Engineer: The surface this nanobody covers is a stretch of beta strands and an adjoining loop on the ATP synthase epsilon chain from an unclassified Candidatus Omnitrophota bacterium.

The target sequence, possibly one domain of the protein, is: MAATIALRVLTSEGLVLEEEAVSVIAPGEPGYLGMLRNHAPLVTTLQPGKLTWRRPSGERRIARIGSGLLEVQRNRVTILTDAVSEPKTEASERGLTSSAT

The starting nanobody is: EVQLVESGGGVVQPGGSLRLSCAASGFTSSPNFMYWYRQAAGIERELIASIYIDGGTYYVDSVKGRFTISRDNSENTMYLQMNSLRAEDTGLYYCAALTEPIDDPDDPGIFEYWGQGTLVTVSS

Structure prediction before any mutation:
């Protein structure tokens, strides 16, 4: 099984996103936080910014979130935030200048 | 191409010391997050220490006070100094890195990279 961490995002509307991810980067107030499977327990506040994660398929996802709280423990990242944009999927390649080999 | 290469593993007696290195190559800039994971036989690899590009560090309780993680951003190299080694520290030690792409709101890629591991054996 791919080494995954669960990602859950909740707003006042309830659970708005629930996915498996191999990695998560979130906009913590002290700075961005990176989380991989078996991350130690942590609770911190979030500033508005970019939430990025990668699915086991390799697909890269992004959403913009507002202020809130993040908890990671037991291979689950839970985000409580006041706003979440519609997630977008990005291509695996960056730009058109990368090598085609 | 991006690569992480661990080195410095070996056989050591209990109470001994080893220093592991993780050389990162192929990155356009230093990874934001770097990690050491450890895998004992029959167990999932687990985080033991992490270090962020700004110098913040984290250790699991079982290694606090014995292990020290550090990084040299000019050399793109992370280190793990392991002191007072115990039999339970035996395992395959992996380097991992997590990048965030350039600060471009239209290019949100996220990449995780793993090395192949370096073996540490603490013989009793």
């Amino acid at each position: 099984m791919a080494a995954t961490i669960a990602l859950r995002v909740l707003t006042s509307e309830g659970l708005v996103l629930e996915e498996e991810a191999v990695s998560v980067i979130a906009p913590g107030e002290p700075g961005y936080l990176g989380m991989l499977r078996n991350h130690a327990p942590l609770v911190t506040t979030l500033q508005p910014g970019k939430l990025t994660w990668r699915r086991p398929s390799g697909e890269r996802r992004i959403a913009r979130i507002g202020s809130g709280l993040l908890e990671v423990q037991r291979n689950r990242v839970t985000i409580l935030t006041d706003a979440v944009s519609e997630p977008k999927t990005e291509a695996s390649e960056r730009g058109l200048t990368s090598s085609a080999t | 191409e991006v690569q992480l290469v661990e080195s410095g593993g070996g056989v050591v007696q209990p109470g001994g010391s080893l220093r592991l290195s993780c050389a990162a190559s192929g990155f356009t800039s230093s990874p934001n997050f770097m990690y050491w994971y450890r895998q004992a036989a029959g167990i999932e690899r687990e985080l033991i220490a992490s270090i962020y590009i700004d110098g913040g560090t984290y250790y699991v309780d079982s290694v606090k006070g014995r292990f020290t993680i550090s990084r040299d951003n000019s050399e793109n190299t992370m280190y793990l100094q392991m002191n007072s080694l115990r039999a339970e520290d035996t395992g395959l030690y992996y380097c991992a890195a997590l990048t965030e792409p350039i600060d471009d709101p239209d290019d949100p890629g996220i990449f995780e990279y793993w090395g192949q591991g370096t073996l540490v054996t603490v013989s009793s």

How do they meet?

Analyst: The binder's CDR3 lies across the strands, CDR1 sits around target G34, and framework residues meet the loop from target L36 to A40. Numbering runs sequentially along each chain, with no antibody scheme. All structures and binding changes here are computed predictions, not measurements. Each round makes substitutions in the parent, the best design so far, and only improvements carry forward.

Engineer: With E112F, is binding to the target tightened or loosened?

Analyst: Greatly loosened, by the look of the prediction. In CDR3, E112 rests against target V22 and S23, hydrogen-bonds to that serine and forms a salt bridge with target R54. Phenylalanine can make neither polar interaction, which may be why the variant has no reliable pose.

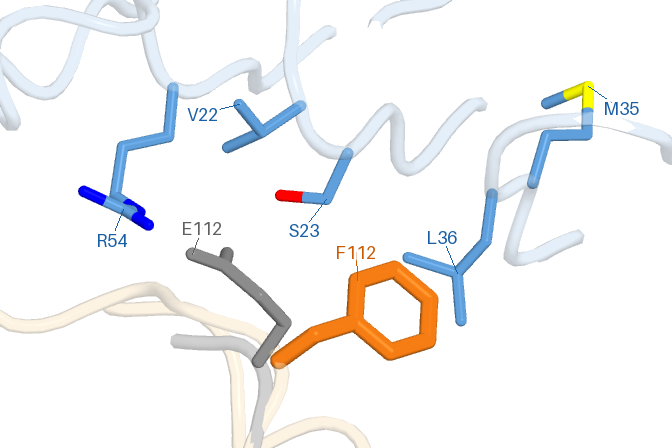
E112F near target V22, S23 and R54, with the old side chain gray, the new one orange and target residues blue. Throughout, dashed lines are the polar contacts of just the one model drawn; some don't hold up in repeat predictions, and the text doesn't count them.

Engineer: Would F111S strengthen how the binder grips the target?

Analyst: Yes, predicted binding is much stronger, and this becomes the parent. F111 in CDR3 has no consistent target contact, while serine grazes target R54 and R60. Binder Y37 loses its packing on target L36. Such small changes hardly explain the gain, though a small polar residue may help the loop settle beside the arginines.

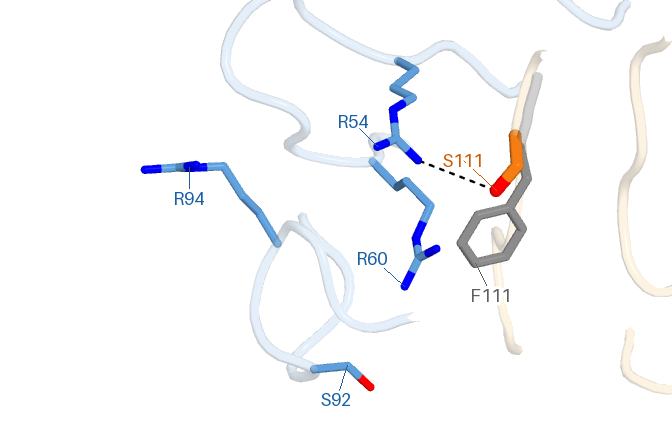
F111S beside target R54, R60, S92 and R94.

Engineer: Would you expect I110L to help this binder engage the target?

Analyst: No, it should hinder engagement, so isoleucine stays. This CDR3 side chain nestles among target S23, V24, I25, T52, W53, R54 and R60, whereas leucine only brushes the arginines. New contacts elsewhere, including binder W114 against target R37, do not compensate. Since leucine is just as large and also hydrophobic, shape probably matters here.

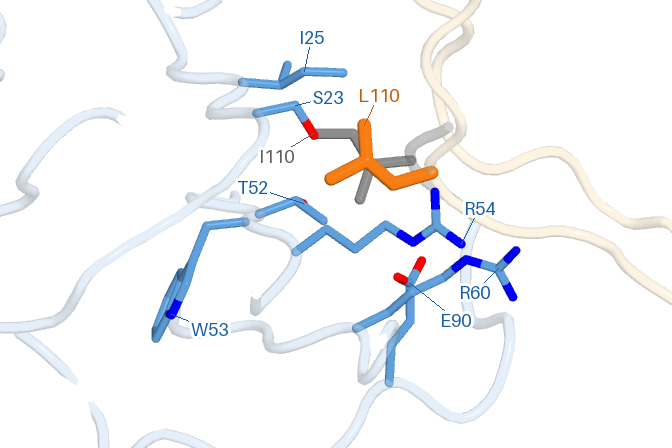
I110L among target S23, I25, T52, W53, R54 and R60.

Engineer: Does L98Q tighten or loosen binding?

Analyst: It loosens modelled binding sharply and is dropped. L98 in CDR3 lies against target S23, I25, G34 and L36, and with glutamine the binder cannot be placed with confidence. A polar amide likely suits this largely nonpolar patch poorly, since burying it costs hydrogen bonds to water.

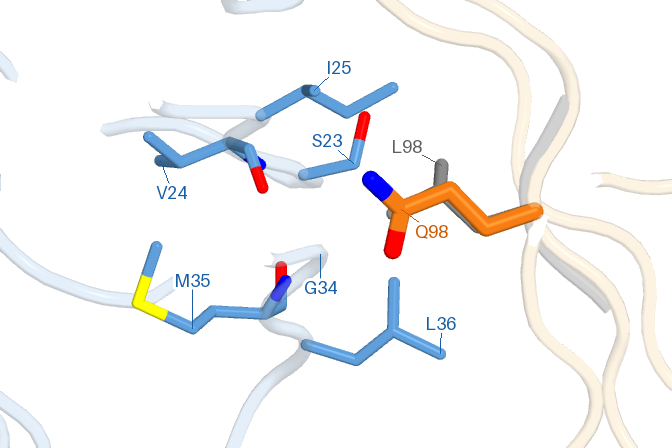
L98Q with target S23, I25, G34 and L36.

Engineer: Would Y52F+I110Y strengthen the grip?

Analyst: No, the predicted grip is far weaker, and neither is kept. In the parent, Y52 of CDR2 skims target Y32, L33 and G34, while binder I110 fits against the strands. The variant's pose is uncertain. Tyrosine may be too bulky for the isoleucine's site, but the two effects cannot be separated.

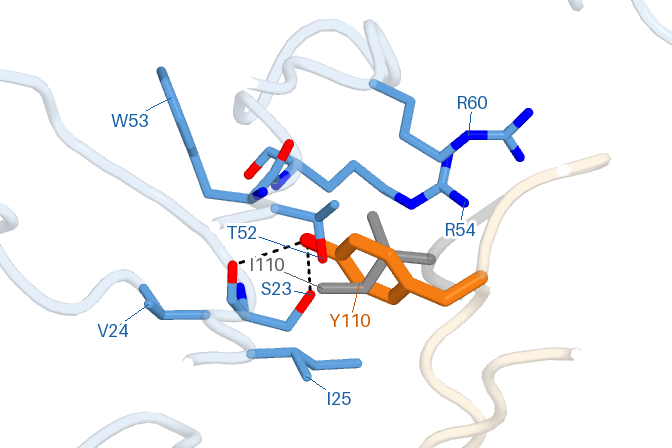
I110Y among target S23, I25, T52, W53, R54 and R60.

Engineer: Should E100R help the binder engage?

Analyst: No, it is expected to hinder engagement badly, so glutamate stays. E100 in CDR3 touches target I25, hydrogen-bonds to target T52 and pairs with the charge of target K50. Arginine merely grazes target Y32, and binder I110 loses contact with target T52. Replacing attraction to the lysine with repulsion is a plausible cause.

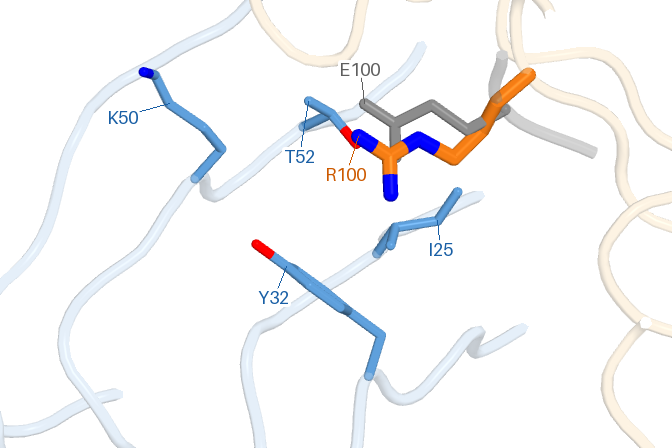
E100R near target I25, Y32, K50 and T52.

Engineer: With D107Y, is binding tightened or loosened?

Analyst: Tightened, going by the prediction, so it joins F111S in the parent. D107 in CDR3 lightly touches target E90, while tyrosine finds no consistent partner, and binder I110 loses its packing on target T52. Removing a negative charge near that glutamate may help, but no new contact accounts for the gain.

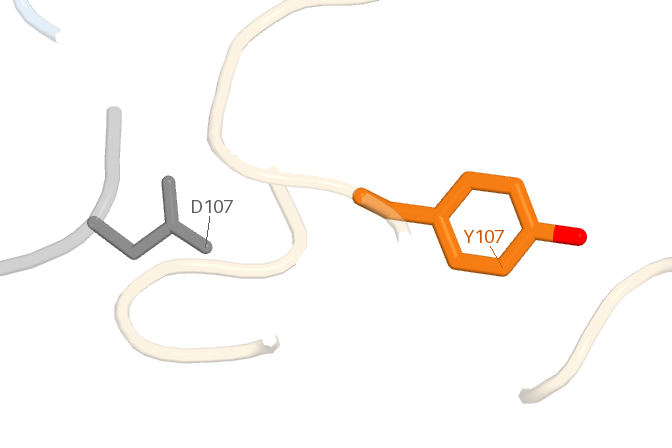
D107Y, with no target residue close enough to be drawn.

Engineer: Would F33P strengthen the binder's hold?

Analyst: No, it greatly weakens the computed hold and is discarded. F33 in CDR1 spreads its ring over target I25, Y32, L33 and G34. With proline, no dependable pose emerges. Proline removes the aromatic surface and constrains the backbone, and either could be responsible.

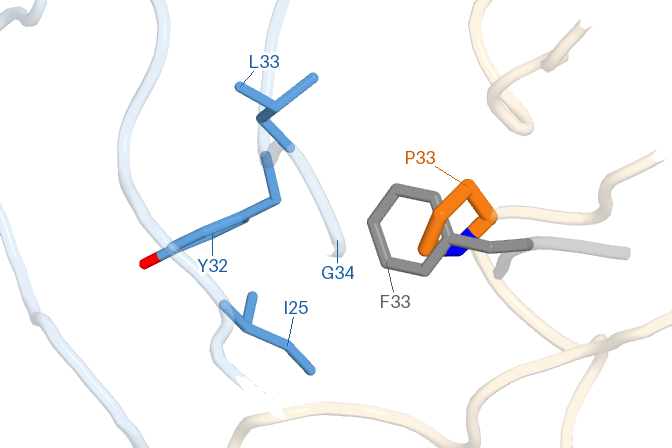
F33P with target I25, Y32, L33 and G34.

Engineer: Would you expect Y52E to help engagement?

Analyst: No, predicted engagement seems unaffected, and the parent stands. Binder Y52 now leans on target L33, whereas glutamate only skims target Y32, and binder L47 gains packing on target A40. The ring appears dispensable in this parent.

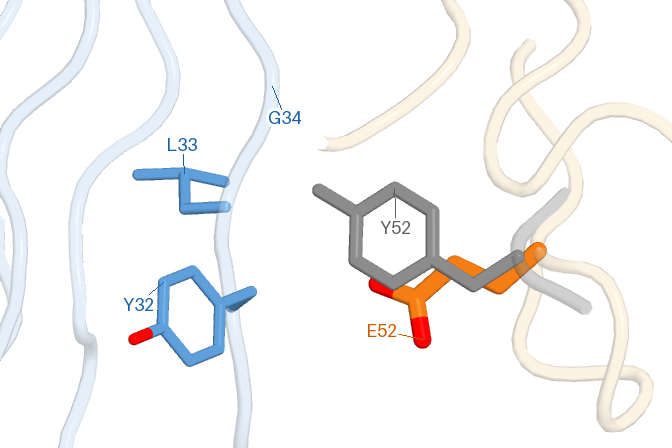
Y52E beside target Y32, L33 and G34.

Engineer: Is binding tighter or looser with G109D?

Analyst: Much looser in the prediction, so glycine stays. G109 in CDR3 just reaches target R60, and aspartate forms a salt bridge with it. Some packing is gained elsewhere too, but target N38 loses its contact with binder Y37 and its backbone hydrogen bond with binder L47. The new charge pair may come at the expense of the framework's fit against the target loop.

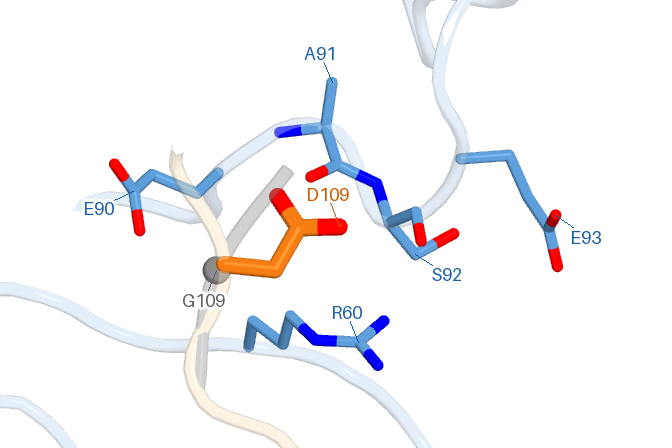
G109D near target R60, E90 and E93.

Engineer: Would Y52Q+A96W strengthen the grip?

Analyst: No, the modelled grip weakens severely, and both are dropped. Binder Y52 rests on target L33, and A96, at the base of CDR3, grazes target L36. The variant has no trustworthy pose. Since position 52 tolerates glutamate, crowding by tryptophan is the likelier cause, though it is not tested alone.

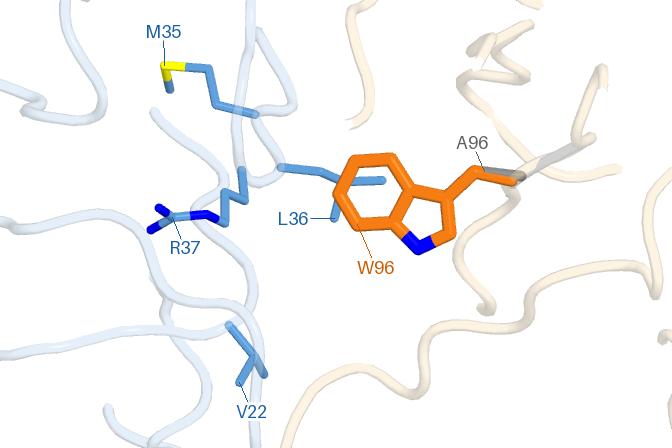
A96W with target V22, M35, L36 and R37.

Engineer: Would you expect I53S+G56S to help?

Analyst: Yes, the pair should help, and both enter the parent. Neither CDR2 position holds a target contact before or after. Elsewhere, binder Y52 gains a hydrogen bond to the backbone of target G34, binder L47 meets target A40, and binder P108 meets target R60. The benefit looks indirect, perhaps through loop shape, and cannot be assigned to either serine.

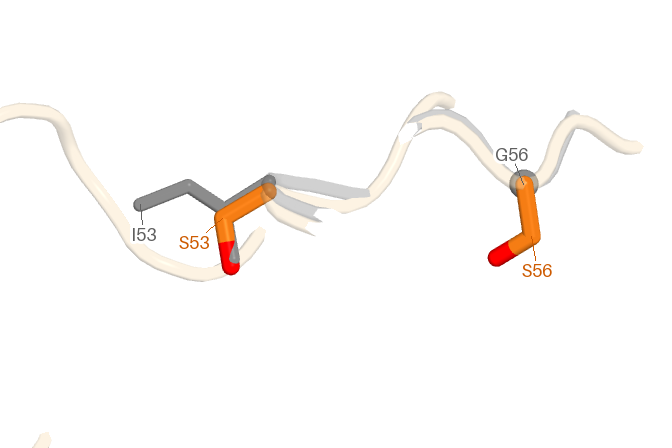
I53S+G56S, with no target residue near enough to be drawn.

Engineer: With F33I+Y52G, is binding tightened or loosened?

Analyst: Loosened a great deal, the prediction suggests, so the parent is unchanged. Binder F33 and Y52 both contact target L33 and G34, with F33 also covering target I25 and Y32. Without the two rings, the binder's placement is uncertain. They probably leave that patch poorly covered, though each one's share is unknown.

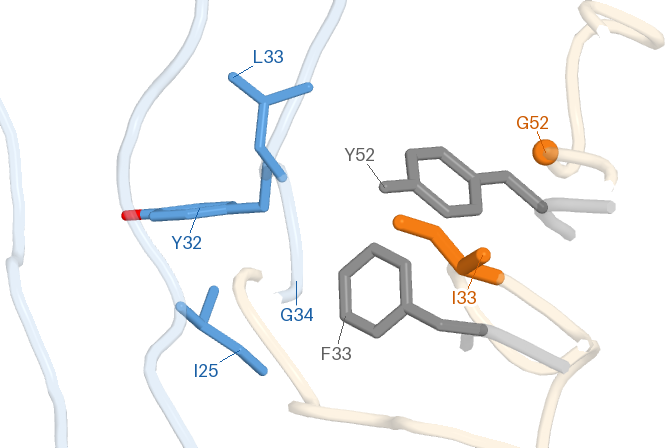
F33I+Y52G with target I25, Y32, L33 and G34.

Engineer: Would G109Y+E112K strengthen the hold on the target?

Analyst: No, the predicted hold is far weaker, and neither carries forward. Binder G109 lightly touches target R60 and L96, and binder E112 bonds to target S23 and R54. No convincing pose remains. Lysine would put a positive charge beside target R54, which fits the earlier hint that the glutamate matters, but the tyrosine may contribute too.

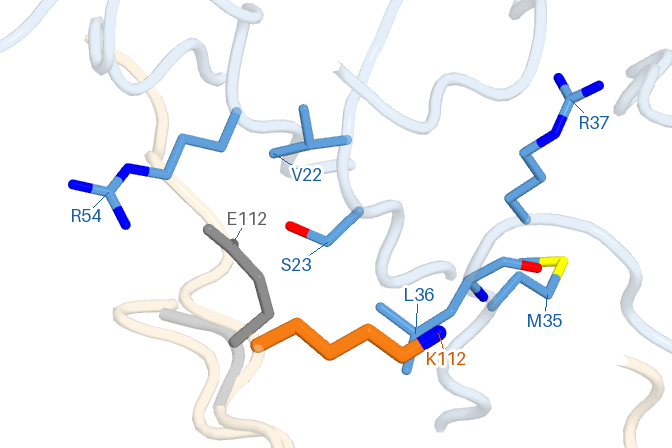
E112K near target V22, S23 and R54.

Engineer: Should G109Q help the binder engage?

Analyst: No, computed engagement is about the same, so the parent keeps glycine. Glutamine still only brushes target R60. Binder Y37 and R45 gain packing on target R37, while some packing on target N38 and A40 is lost. There seems to be room for a side chain at 109, so size alone is unlikely to explain the aspartate result.

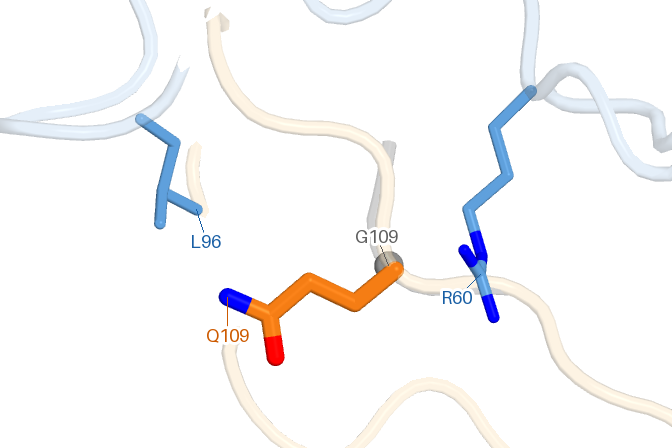
G109Q beside target R60 and L96.

Engineer: Does D106S tighten or loosen binding?

Analyst: It loosens predicted binding markedly and is left behind. D106 in CDR3 scarcely reaches target I62, and serine has no consistent contact. Binder Y52 also loses its hydrogen bond to target G34, and binder W114 comes off target L36. The aspartate's own contact explains little; it may instead support the loop's shape.

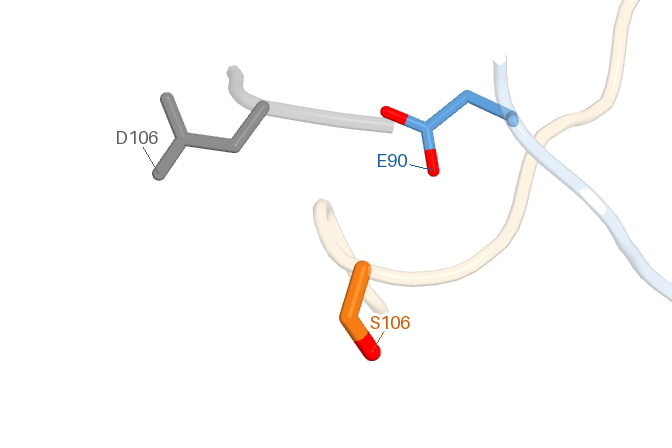
D106S with target E90.

Engineer: Would F33L strengthen the grip?

Analyst: No, the modelled grip is much weaker, so phenylalanine stays. Its packing across target I25, Y32, L33 and G34 gives way to an unreliable pose. Leucine is hydrophobic and lacks proline's backbone constraint, which suggests that this patch needs the broad, flat ring itself.

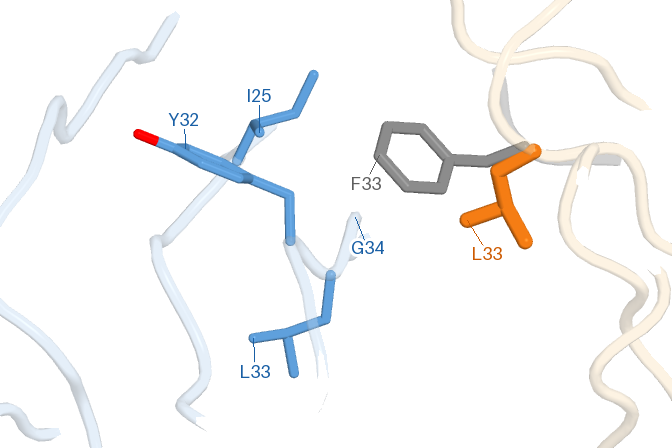
F33L with target I25, Y32, L33 and G34.

Engineer: Would you expect I110R to help engagement?

Analyst: No, it should hinder engagement, and it is not kept. Binder I110 fills its site on the strands and makes a backbone hydrogen bond to target R60. Arginine only grazes target R54, the pose shifts, and binder P108 leaves target R60. A long, positive side chain probably fits poorly in a site already flanked by arginines.

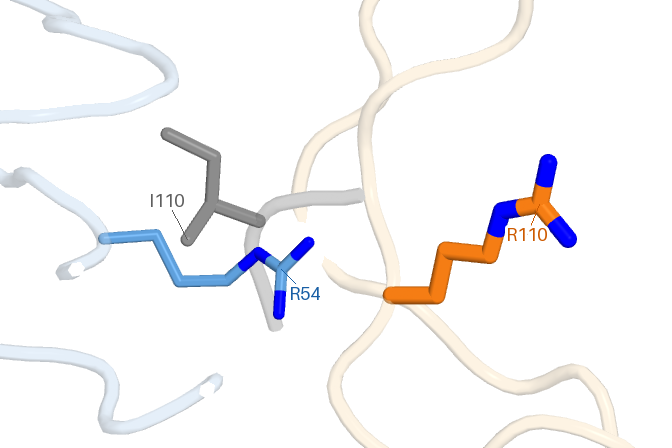
I110R beside target R54.

Engineer: Which design comes out best overall?

Analyst: The one carrying I53S+G56S+D107Y+F111S. Its predicted binding is far better than that of the start, and its interface is modelled with confidence.

Its sequence is: EVQLVESGGGVVQPGGSLRLSCAASGFTSSPNFMYWYRQAAGIERELIASIYSDGSTYYVDSVKGRFTISRDNSENTMYLQMNSLRAEDTGLYYCAALTEPIDDPDYPGISEYWGQGTLVTVSS

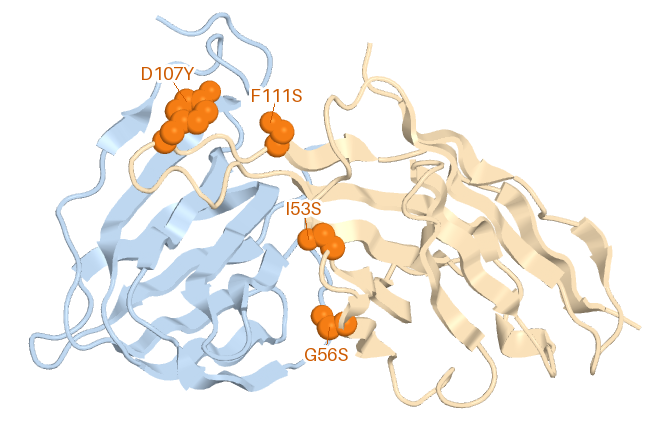
The final complex, with the target pale blue, the binder pale orange and side chains that differ from the start as orange spheres.

Engineer: What does this target want from a binder?

Analyst: The predictions favor closely fitted hydrophobic side chains around target I25: an aromatic ring at binder 33, leucine at 98 and isoleucine at 110. Beside them, they favor acidic partners for the target's positive charges, with binder E100 facing target K50 and binder E112 facing target R54. Binder Y35, Y37, E44, R45 and L47 hold the loop from target L36 to A40, though no round varies them.

The predicted gains come from positions that initially have little or no target contact: serine at 111, tyrosine at 107, and serines at 53 and 56 together. Light contact does not make a position free to change, however, since the predictions also favor keeping binder D106 and avoiding aspartate at 109. At the main contacts, they disfavor reversing or removing the acidic charges, making position 98 polar, and even swapping binder F33 or I110 for leucine.